# Minibinder against bacterial diaminohydroxyphosphoribosylaminopyrimidine deaminase

Target sequence: MNDDLRWMERCLELAALAAGRTAPNPMVGAVVVRDGVLLAEGFHERAGLAHAEVSALRKLDGRAEGATLYVSLEPCCHHGRTPPCTDALLRAGVRRVVIGMIDPNPLVCGRGVAILRSAGIEVVVGVHERACRELNRVYIAGVAERGALSERATLTS

Starting binder: QTLAEVLREAQRLVDGAKSNREAIEKVTELQLQVGPQFHPALARVIVRLKLRVVEKEERGEPDNNQ

Structure prediction before any mutation:
Amino acid sequence: MNDDLRWMERCLELAALAAGRTAPNPMVGAVVVRDGVLLAEGFHERAGLAHAEVSALRKLDGRAEGATLYVSLEPCCHHGRTPPCTDALLRAGVRRVVIGMIDPNPLVCGRGVAILRSAGIEVVVGVHERACRELNRVYIAGVAERGALSERATLTS
Amino acid sequence: QTLAEVLREAQRLVDGAKSNREAIEKVTELQLQVGPQFHPALARVIVRLKLRVVEKEERGEPDNNQ
């Protein structure tokens, strides 16, 4: 548990490497740890590039059997032309995922956690949560603003 | 320029800011202006400041850099 705080602080540092460069995407960092040893690190460098989890797992050829993955923001779970981050985590064989904060994006909003748990992965949420939220306060405000604009447009049309 | 010079500028920006959030904005702008070799050190400064914002909120204190 105390190690969880230390590794999440590393996720925050990794995320901050992209400060000023990711908008409208959030700043996200991820680390993969097994038996107290750091195996890989990743961060989301900017819009259009790999998510932090995928960036870290690619350094391990997509394999992290029995590891704990730390990530500052809930993994994405929606489908597109590429698999969601939750699929990458499942295929990697991680045993445990530690998340700084739930993604307030309505397309995610707890669903990533639910998918991981339903597949038997231990999921811990809220490690350094307030710091993770402060890191991405602009992103969070943007999600709230888009929701408010959409709601307003519905009422006026 | 050197790491020492970049860190000295970051400290100057922090010392001159009226709030931790203003300091974060200024150090972030510095990070965008300097080479990537300096980004890990500046990222640590940014995180330290963000943690201080959280600490002050938990204590009910204003975000003063005084």
């Amino acid at each position: 548990m105390n190690d969880d705080l230390r590794w999440m602080e590393r996720c925050l540092e990794l995320a901050a490497l992209a400060a000023g460069r990711t908008a409208p995407n959030p700043m996200v960092g991820a680390v993969v740890v097994r038996d107290g040893v750091l195996l890989a690190e990743g961060f989301h460098e900017r819009a259009g590039l790999a998510h932090a989890e995928v960036s870290a797992l690619r350094k391990l050829d997509g394999r992290a059997e029995g590891a704990t993955l730390y990530v500052s923001l809930e993994p994405c779970c929606h489908h597109g032309r590429t698999p969601p981050c939750t699929d990458a985590l499942l295929r990697a064989g991680v045993r445990r995922v530690v998340i700084g904060m739930i993604d307030p994006n309505p397309l995610v909003c707890g669903r990533g956690v639910a998918i991981l748990r339903s597949a038997g992965i231990e999921v811990v949420v809220g490690v350094h949560e307030r710091a993770c939220r402060e890191l991405n306060r602009v992103y969070i405000a943007g999600v709230a603003e888009r929701g408010a604009l959409s709601e307003r447009a519905t009422l006026t049309s | 320029q050197t790491l020492a010079e970049v860190l000295r500028e970051a400290q100057r920006l922090v010392d001159g800011a009226k709030s931790n959030r203003e300091a974060i904005e200024k150090v972030t702008e510095l990070q965008l202006q300097v080479g990537p070799q300096f980004h890990p050190a500046l990222a640590r400064v940014i995180v330290r400041l963000k943690l201080r914002v959280v600490e002050k909120e938990e204590r009910g204190e204003p975000d003063n850099n005084q």

All structures and outcomes here were predicted by computation, and none was measured.

## V47A/V54R/E58I

Against the starting design, the first baseline, V47A/V54R/E58I was predicted to compromise binding severely. Binder Val47 had packed against target Leu12 and Glu13, Val54 against Arg130 and Ala131, and Glu58 had formed a salt bridge with Arg130. The mutant could not be placed reliably. Lost packing, the missing bridge and a new positive charge beside Arg130 may all have contributed.

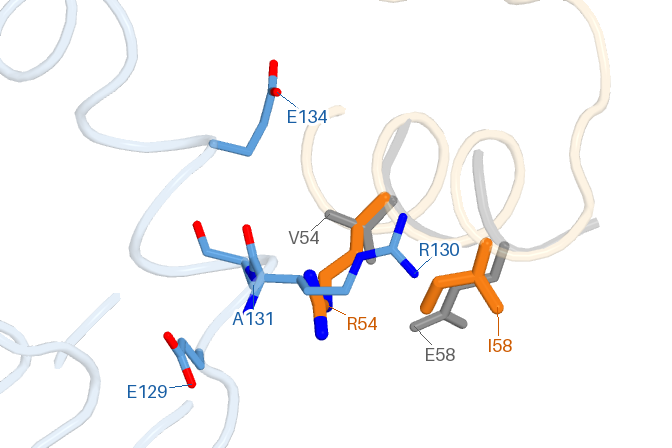
V54R and E58I overlaid on the baseline pose near target Arg130, Ala131 and Glu134, with old side chains gray, new ones orange and target residues blue. In every panel, a dashed line is a polar contact in that particular model; a bond that most other predictions lack is treated as absent in the text.

## G60N

G60N was likely a setback. Binder Gly60 lay in a loop with no stable target contact, yet the asparagine mutant had no dependable pose. The contacts did not explain this.

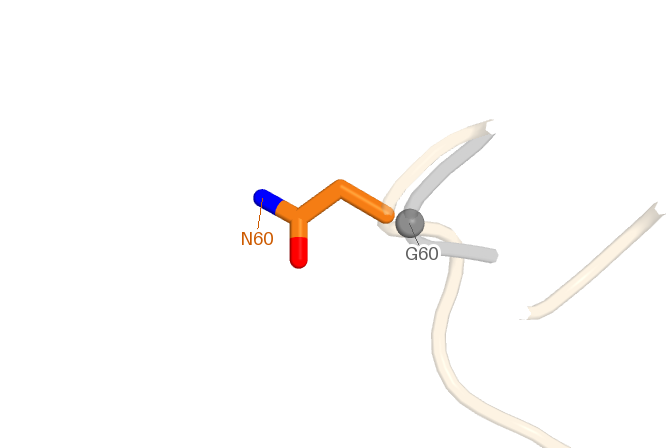
G60N overlaid on the baseline pose, with no target residue near enough to draw.

## L32I/V54L/E58Q

Predicted affinity for L32I/V54L/E58Q fell sharply. Leu32, in the binder's second helix, had rested on the target loop at Gly20 and Arg21, while Val54 and Glu58 met target Arg130. No convincing complex emerged. Glutamine cannot form a salt bridge, and the reshaped hydrophobic side chains may have fitted poorly, but these effects were not separated.

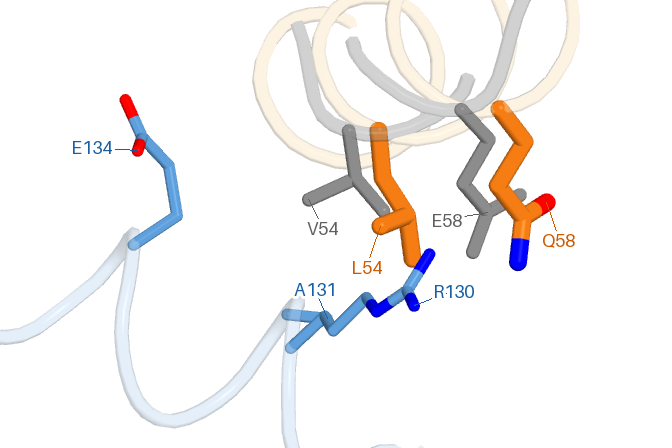
V54L and E58Q beside target Arg130, Ala131 and Glu134.

## R44N

With R44N, binding would probably have been much weaker. Arg44, in the binder's third helix, had packed on target Glu13 while lying near the like-charged Arg10. Removing that charge left the mutant's placement uncertain. Arginine's reach toward Glu13 may have outweighed any repulsion, and asparagine also suits helices less well.

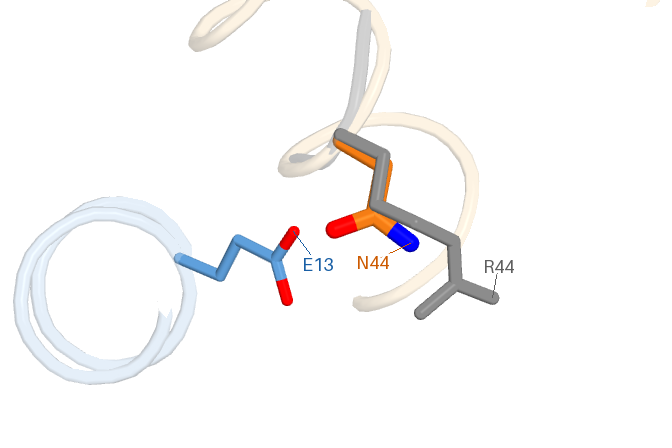
R44N overlaid on the baseline pose beside target Glu13.

## E57Q

E57Q was likely a wash. Binder Glu57 had sat near the like-charged target Glu134, and the neutral Gln57 only brushed Arg130 and Glu134. Any repulsion there apparently mattered little, and the baseline kept glutamate.

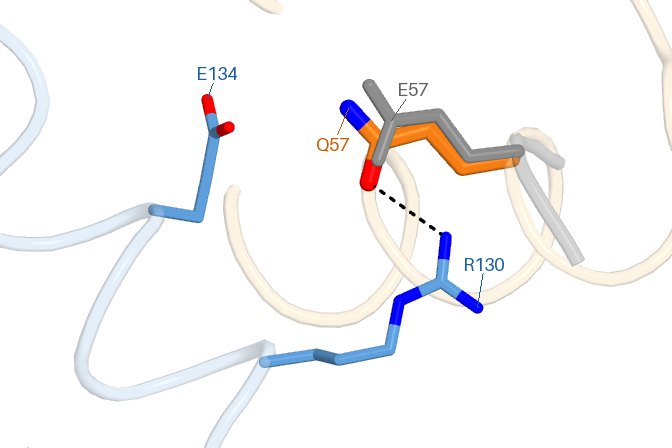
E57Q beside target Arg130 and Glu134.

## L32A/L51I/E57R

Predicted affinity for L32A/L51I/E57R was far lower. Binder Leu32 had covered target Gly20 and Arg21, Leu51 had grazed Ala131, and Glu57 had lain near Glu134. The mutant found no reliable binding position. Alanine probably left the loop less covered, although the other changes could have mattered as much.

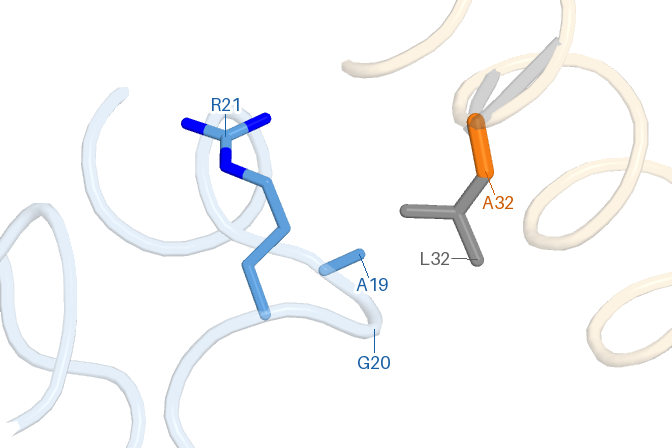
L32A overlaid on the baseline pose beside target Ala19, Gly20 and Arg21.

## R21E

With R21E, binding would probably have been compromised. Arg21, in the binder's second helix, had formed a salt bridge with target Glu134 and packed on Arg137 despite their shared charge. The mutant's pose was uncertain. Glutamate might have paired with Arg137, but losing the bridge and facing Glu134 with another acid apparently counted for more.

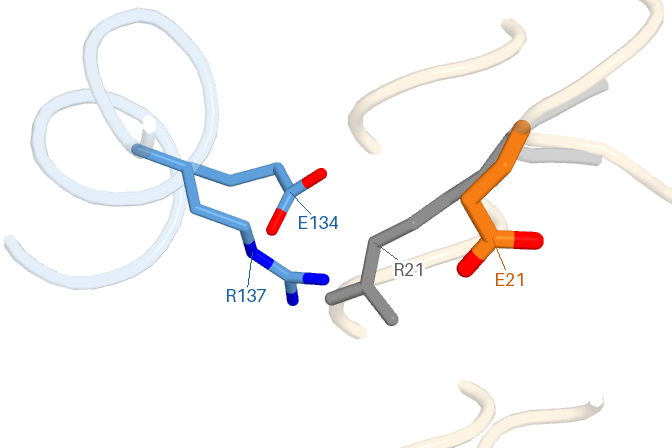
R21E beside target Glu134 and Arg137.

## A43Y/L51Y/E58R

A43Y/L51Y/E58R was likely a major setback. Binder Ala43 had nestled against target Ala16 and Leu17, Leu51 had skimmed Ala131, and Glu58 had paired with Arg130. No trustworthy pose remained. Tyrosine may have been too large for the space at 43, and Arg58 would be expected to repel Arg130, so this mutant said little about Tyr51 itself.

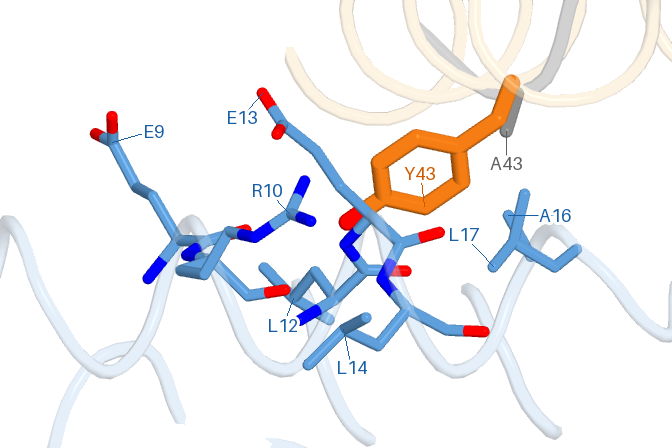
A43Y overlaid on the baseline pose against the target helix around Glu13, Ala16 and Leu17.

## R21L/I46V/E57V

Predicted affinity for R21L/I46V/E57V dropped steeply. Binder Arg21 had bridged to target Glu134, Ile46 had lightly touched Ala16 and Ala19, and Glu57 had neighboured Glu134. The mutant could not be positioned with confidence. Losing the Arg21 bridge was a plausible cause, in line with R21E, though the valines may also have contributed.

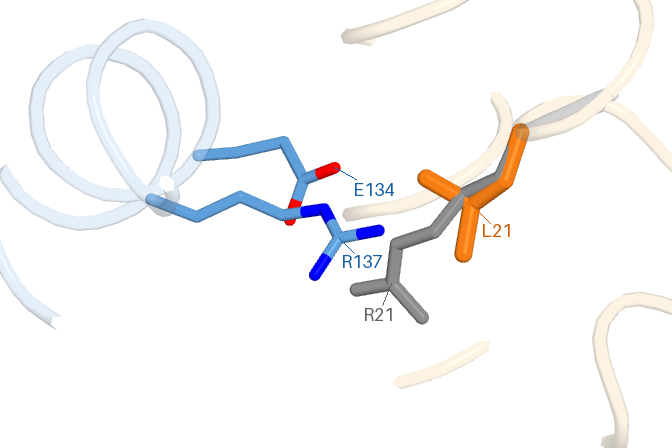
R21L overlaid on the baseline pose beside target Glu134 and Arg137.

## T28S/V47F/E58D

With T28S/V47F/E58D, binding would probably have suffered badly. Binder Thr28 had packed on target Ala19, Val47 on Leu12 and Glu13, and Glu58 on Arg130. The mutant had no well-defined pose. Phenylalanine may have crowded the target helix, while the smaller serine and aspartate may have fallen short of their partners.

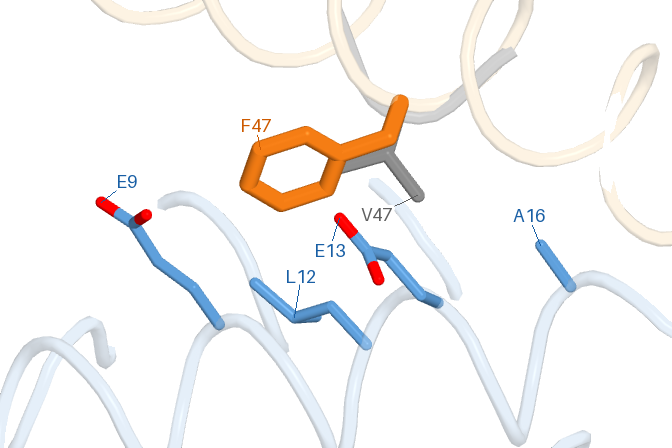
V47F overlaid on the baseline pose beside target Glu9, Leu12, Glu13 and Ala16.

## E57P

E57P was likely a large step back. Binder Glu57, near target Glu134, had tolerated replacement by glutamine, but proline gave no reliable complex. Proline lacks the backbone amide hydrogen a helix needs, so it probably distorted the stretch that presented Glu58 to target Arg130.

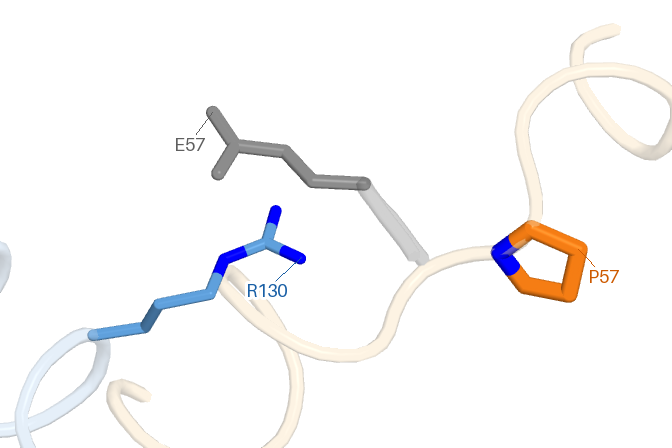
E57P overlaid on the baseline pose beside target Arg130.

## L51F

Predicted affinity for L51F rose sharply. Leu51, in the binder's third helix, had made only marginal contact with target Ala131, whereas Phe51 packed against Glu9, Leu12, His128 and Ala131. The broad ring appeared to fill a space that leucine had left open, linking two stretches of the target far apart in sequence. This mutant became the baseline.

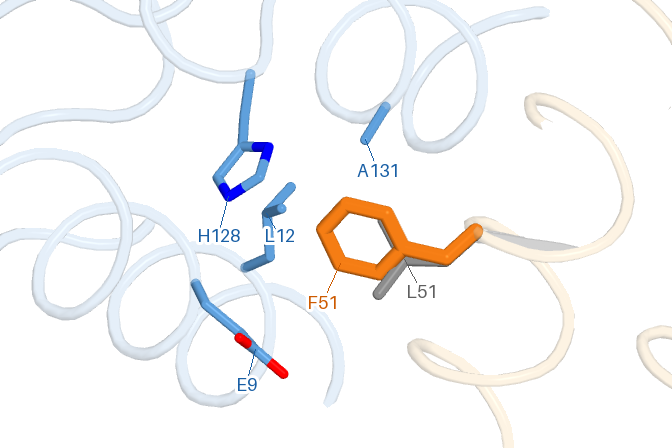
L51F among target Glu9, Leu12, His128 and Ala131.

## F51I

With F51I, binding would probably have been far weaker than for the new baseline. Binder Phe51 had spanned target Glu9, Leu12, His128 and Ala131, and the isoleucine mutant lacked a credible pose. Hydrophobicity alone seemed insufficient, since isoleucine is shorter and branches next to the backbone.

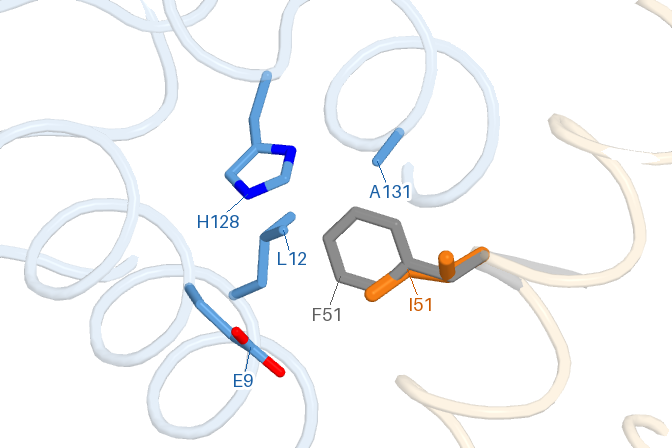
F51I among target Glu9, Leu12, His128 and Ala131.

## V53I

V53I likely made little difference. Binder Val53 had packed on target Glu134, and Ile53 did the same. The extra carbon found no new partner, and the baseline kept valine.

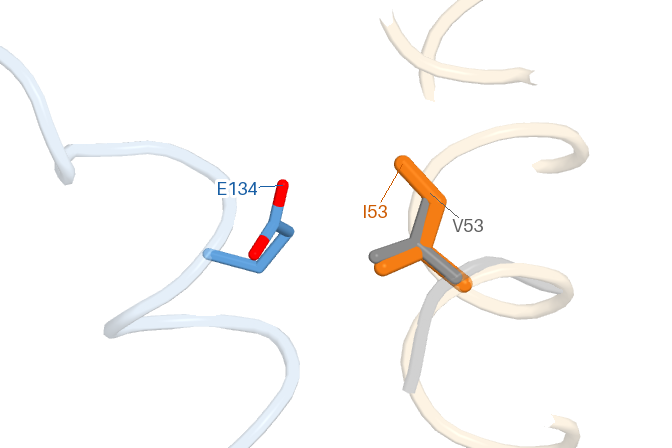
V53I beside target Glu134.

## H39K/K50V/V53I

Predicted affinity for H39K/K50V/V53I was much higher. Binder Lys50 had hydrogen-bonded to the backbone of target Glu134 and packed on Glu134 and Leu135. Val50 lost that bond but kept the packing and extended it to Ala131, while binder Ile46 now packed on target Ala16. Binder His39 had grazed target Leu17 and Arg21, and Lys39 grazed only Leu17. Ile53 stayed against Glu134.

A compact nonpolar side chain at 50 may have suited the Ala131 and Leu135 surface better than lysine. V53I had been neutral alone, but neither H39K nor K50V was tried singly, so the credit could not be assigned. All three changes entered the baseline.

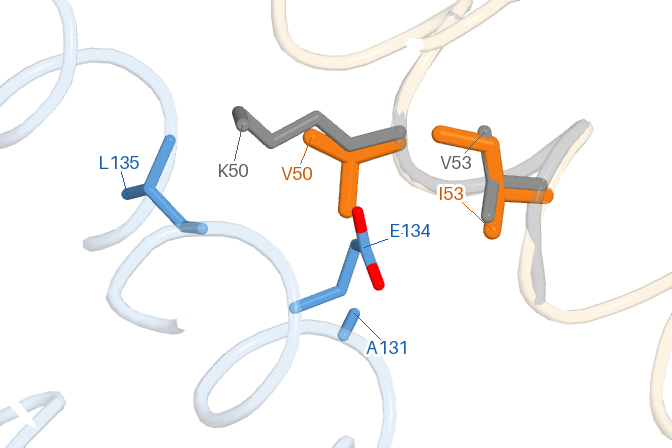
K50V and V53I beside target Ala131, Glu134 and Leu135.

## R21T/R44Y/F51N

With R21T/R44Y/F51N, binding would probably have been greatly reduced. Binder Thr21 only brushed target Glu134 and Arg137, giving up arginine's salt bridge and packing. Tyr44 barely reached target Glu13, where Arg44 had packed. Asn51 hydrogen-bonded to target Glu9 but lost the ring's packing there and on Leu12, His128 and Ala131. The new bond apparently could not offset the combined losses.

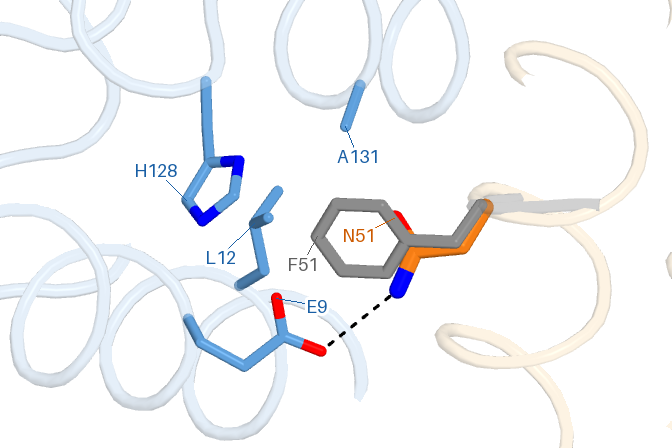
F51N among target Glu9, Leu12, His128 and Ala131.

## Final design

The best design carried H39K/K50V/L51F/V53I. It had a confidently modelled interface and was predicted to bind far better than the starting design.

Final binder: QTLAEVLREAQRLVDGAKSNREAIEKVTELQLQVGPQFKPALARVIVRLVFRIVEKEERGEPDNNQ

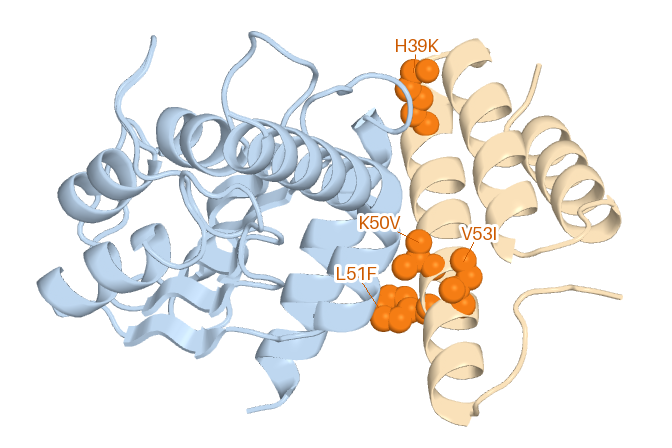
The final complex, with the target pale blue, the binder pale orange and side chains differing from the start as orange spheres.

## What the target wants from a binder

The predictions favored close nonpolar packing from the binder's third helix. The clearest preference was for phenylalanine at 51, reaching target Glu9, Leu12, His128 and Ala131. Nearby, compact side chains lined the interface: Ala43 on target Ala16 and Leu17, Val47 on Leu12 and Glu13, Val50 on Ala131, Glu134 and Leu135, and Val54 on Arg130 and Ala131. These positions were changed only in combinations, so their individual preferences remained tentative. Position 53 accepted valine or isoleucine.

Long charged side chains were favored around this core, with binder Arg21 pairing with target Glu134, Arg44 lying on Glu13, and Glu58 pairing with Arg130. Binder Glu57 also bridged to Arg130 in the final model, though glutamine had been tolerated there earlier. From the second helix, binder Thr28 and Leu32 covered the target loop from Ala19 to Arg21, and Gln31 hydrogen-bonded to the backbone of target Ala16 and Leu17.

The predictions argued against isoleucine at 51, glutamate at 21, asparagine at 44 or 60, and proline at 57. Less directly, they disfavored aromatic rings at 43 and 47, and replacing Glu58. Nearby like charges were not, by themselves, a reason to change a residue.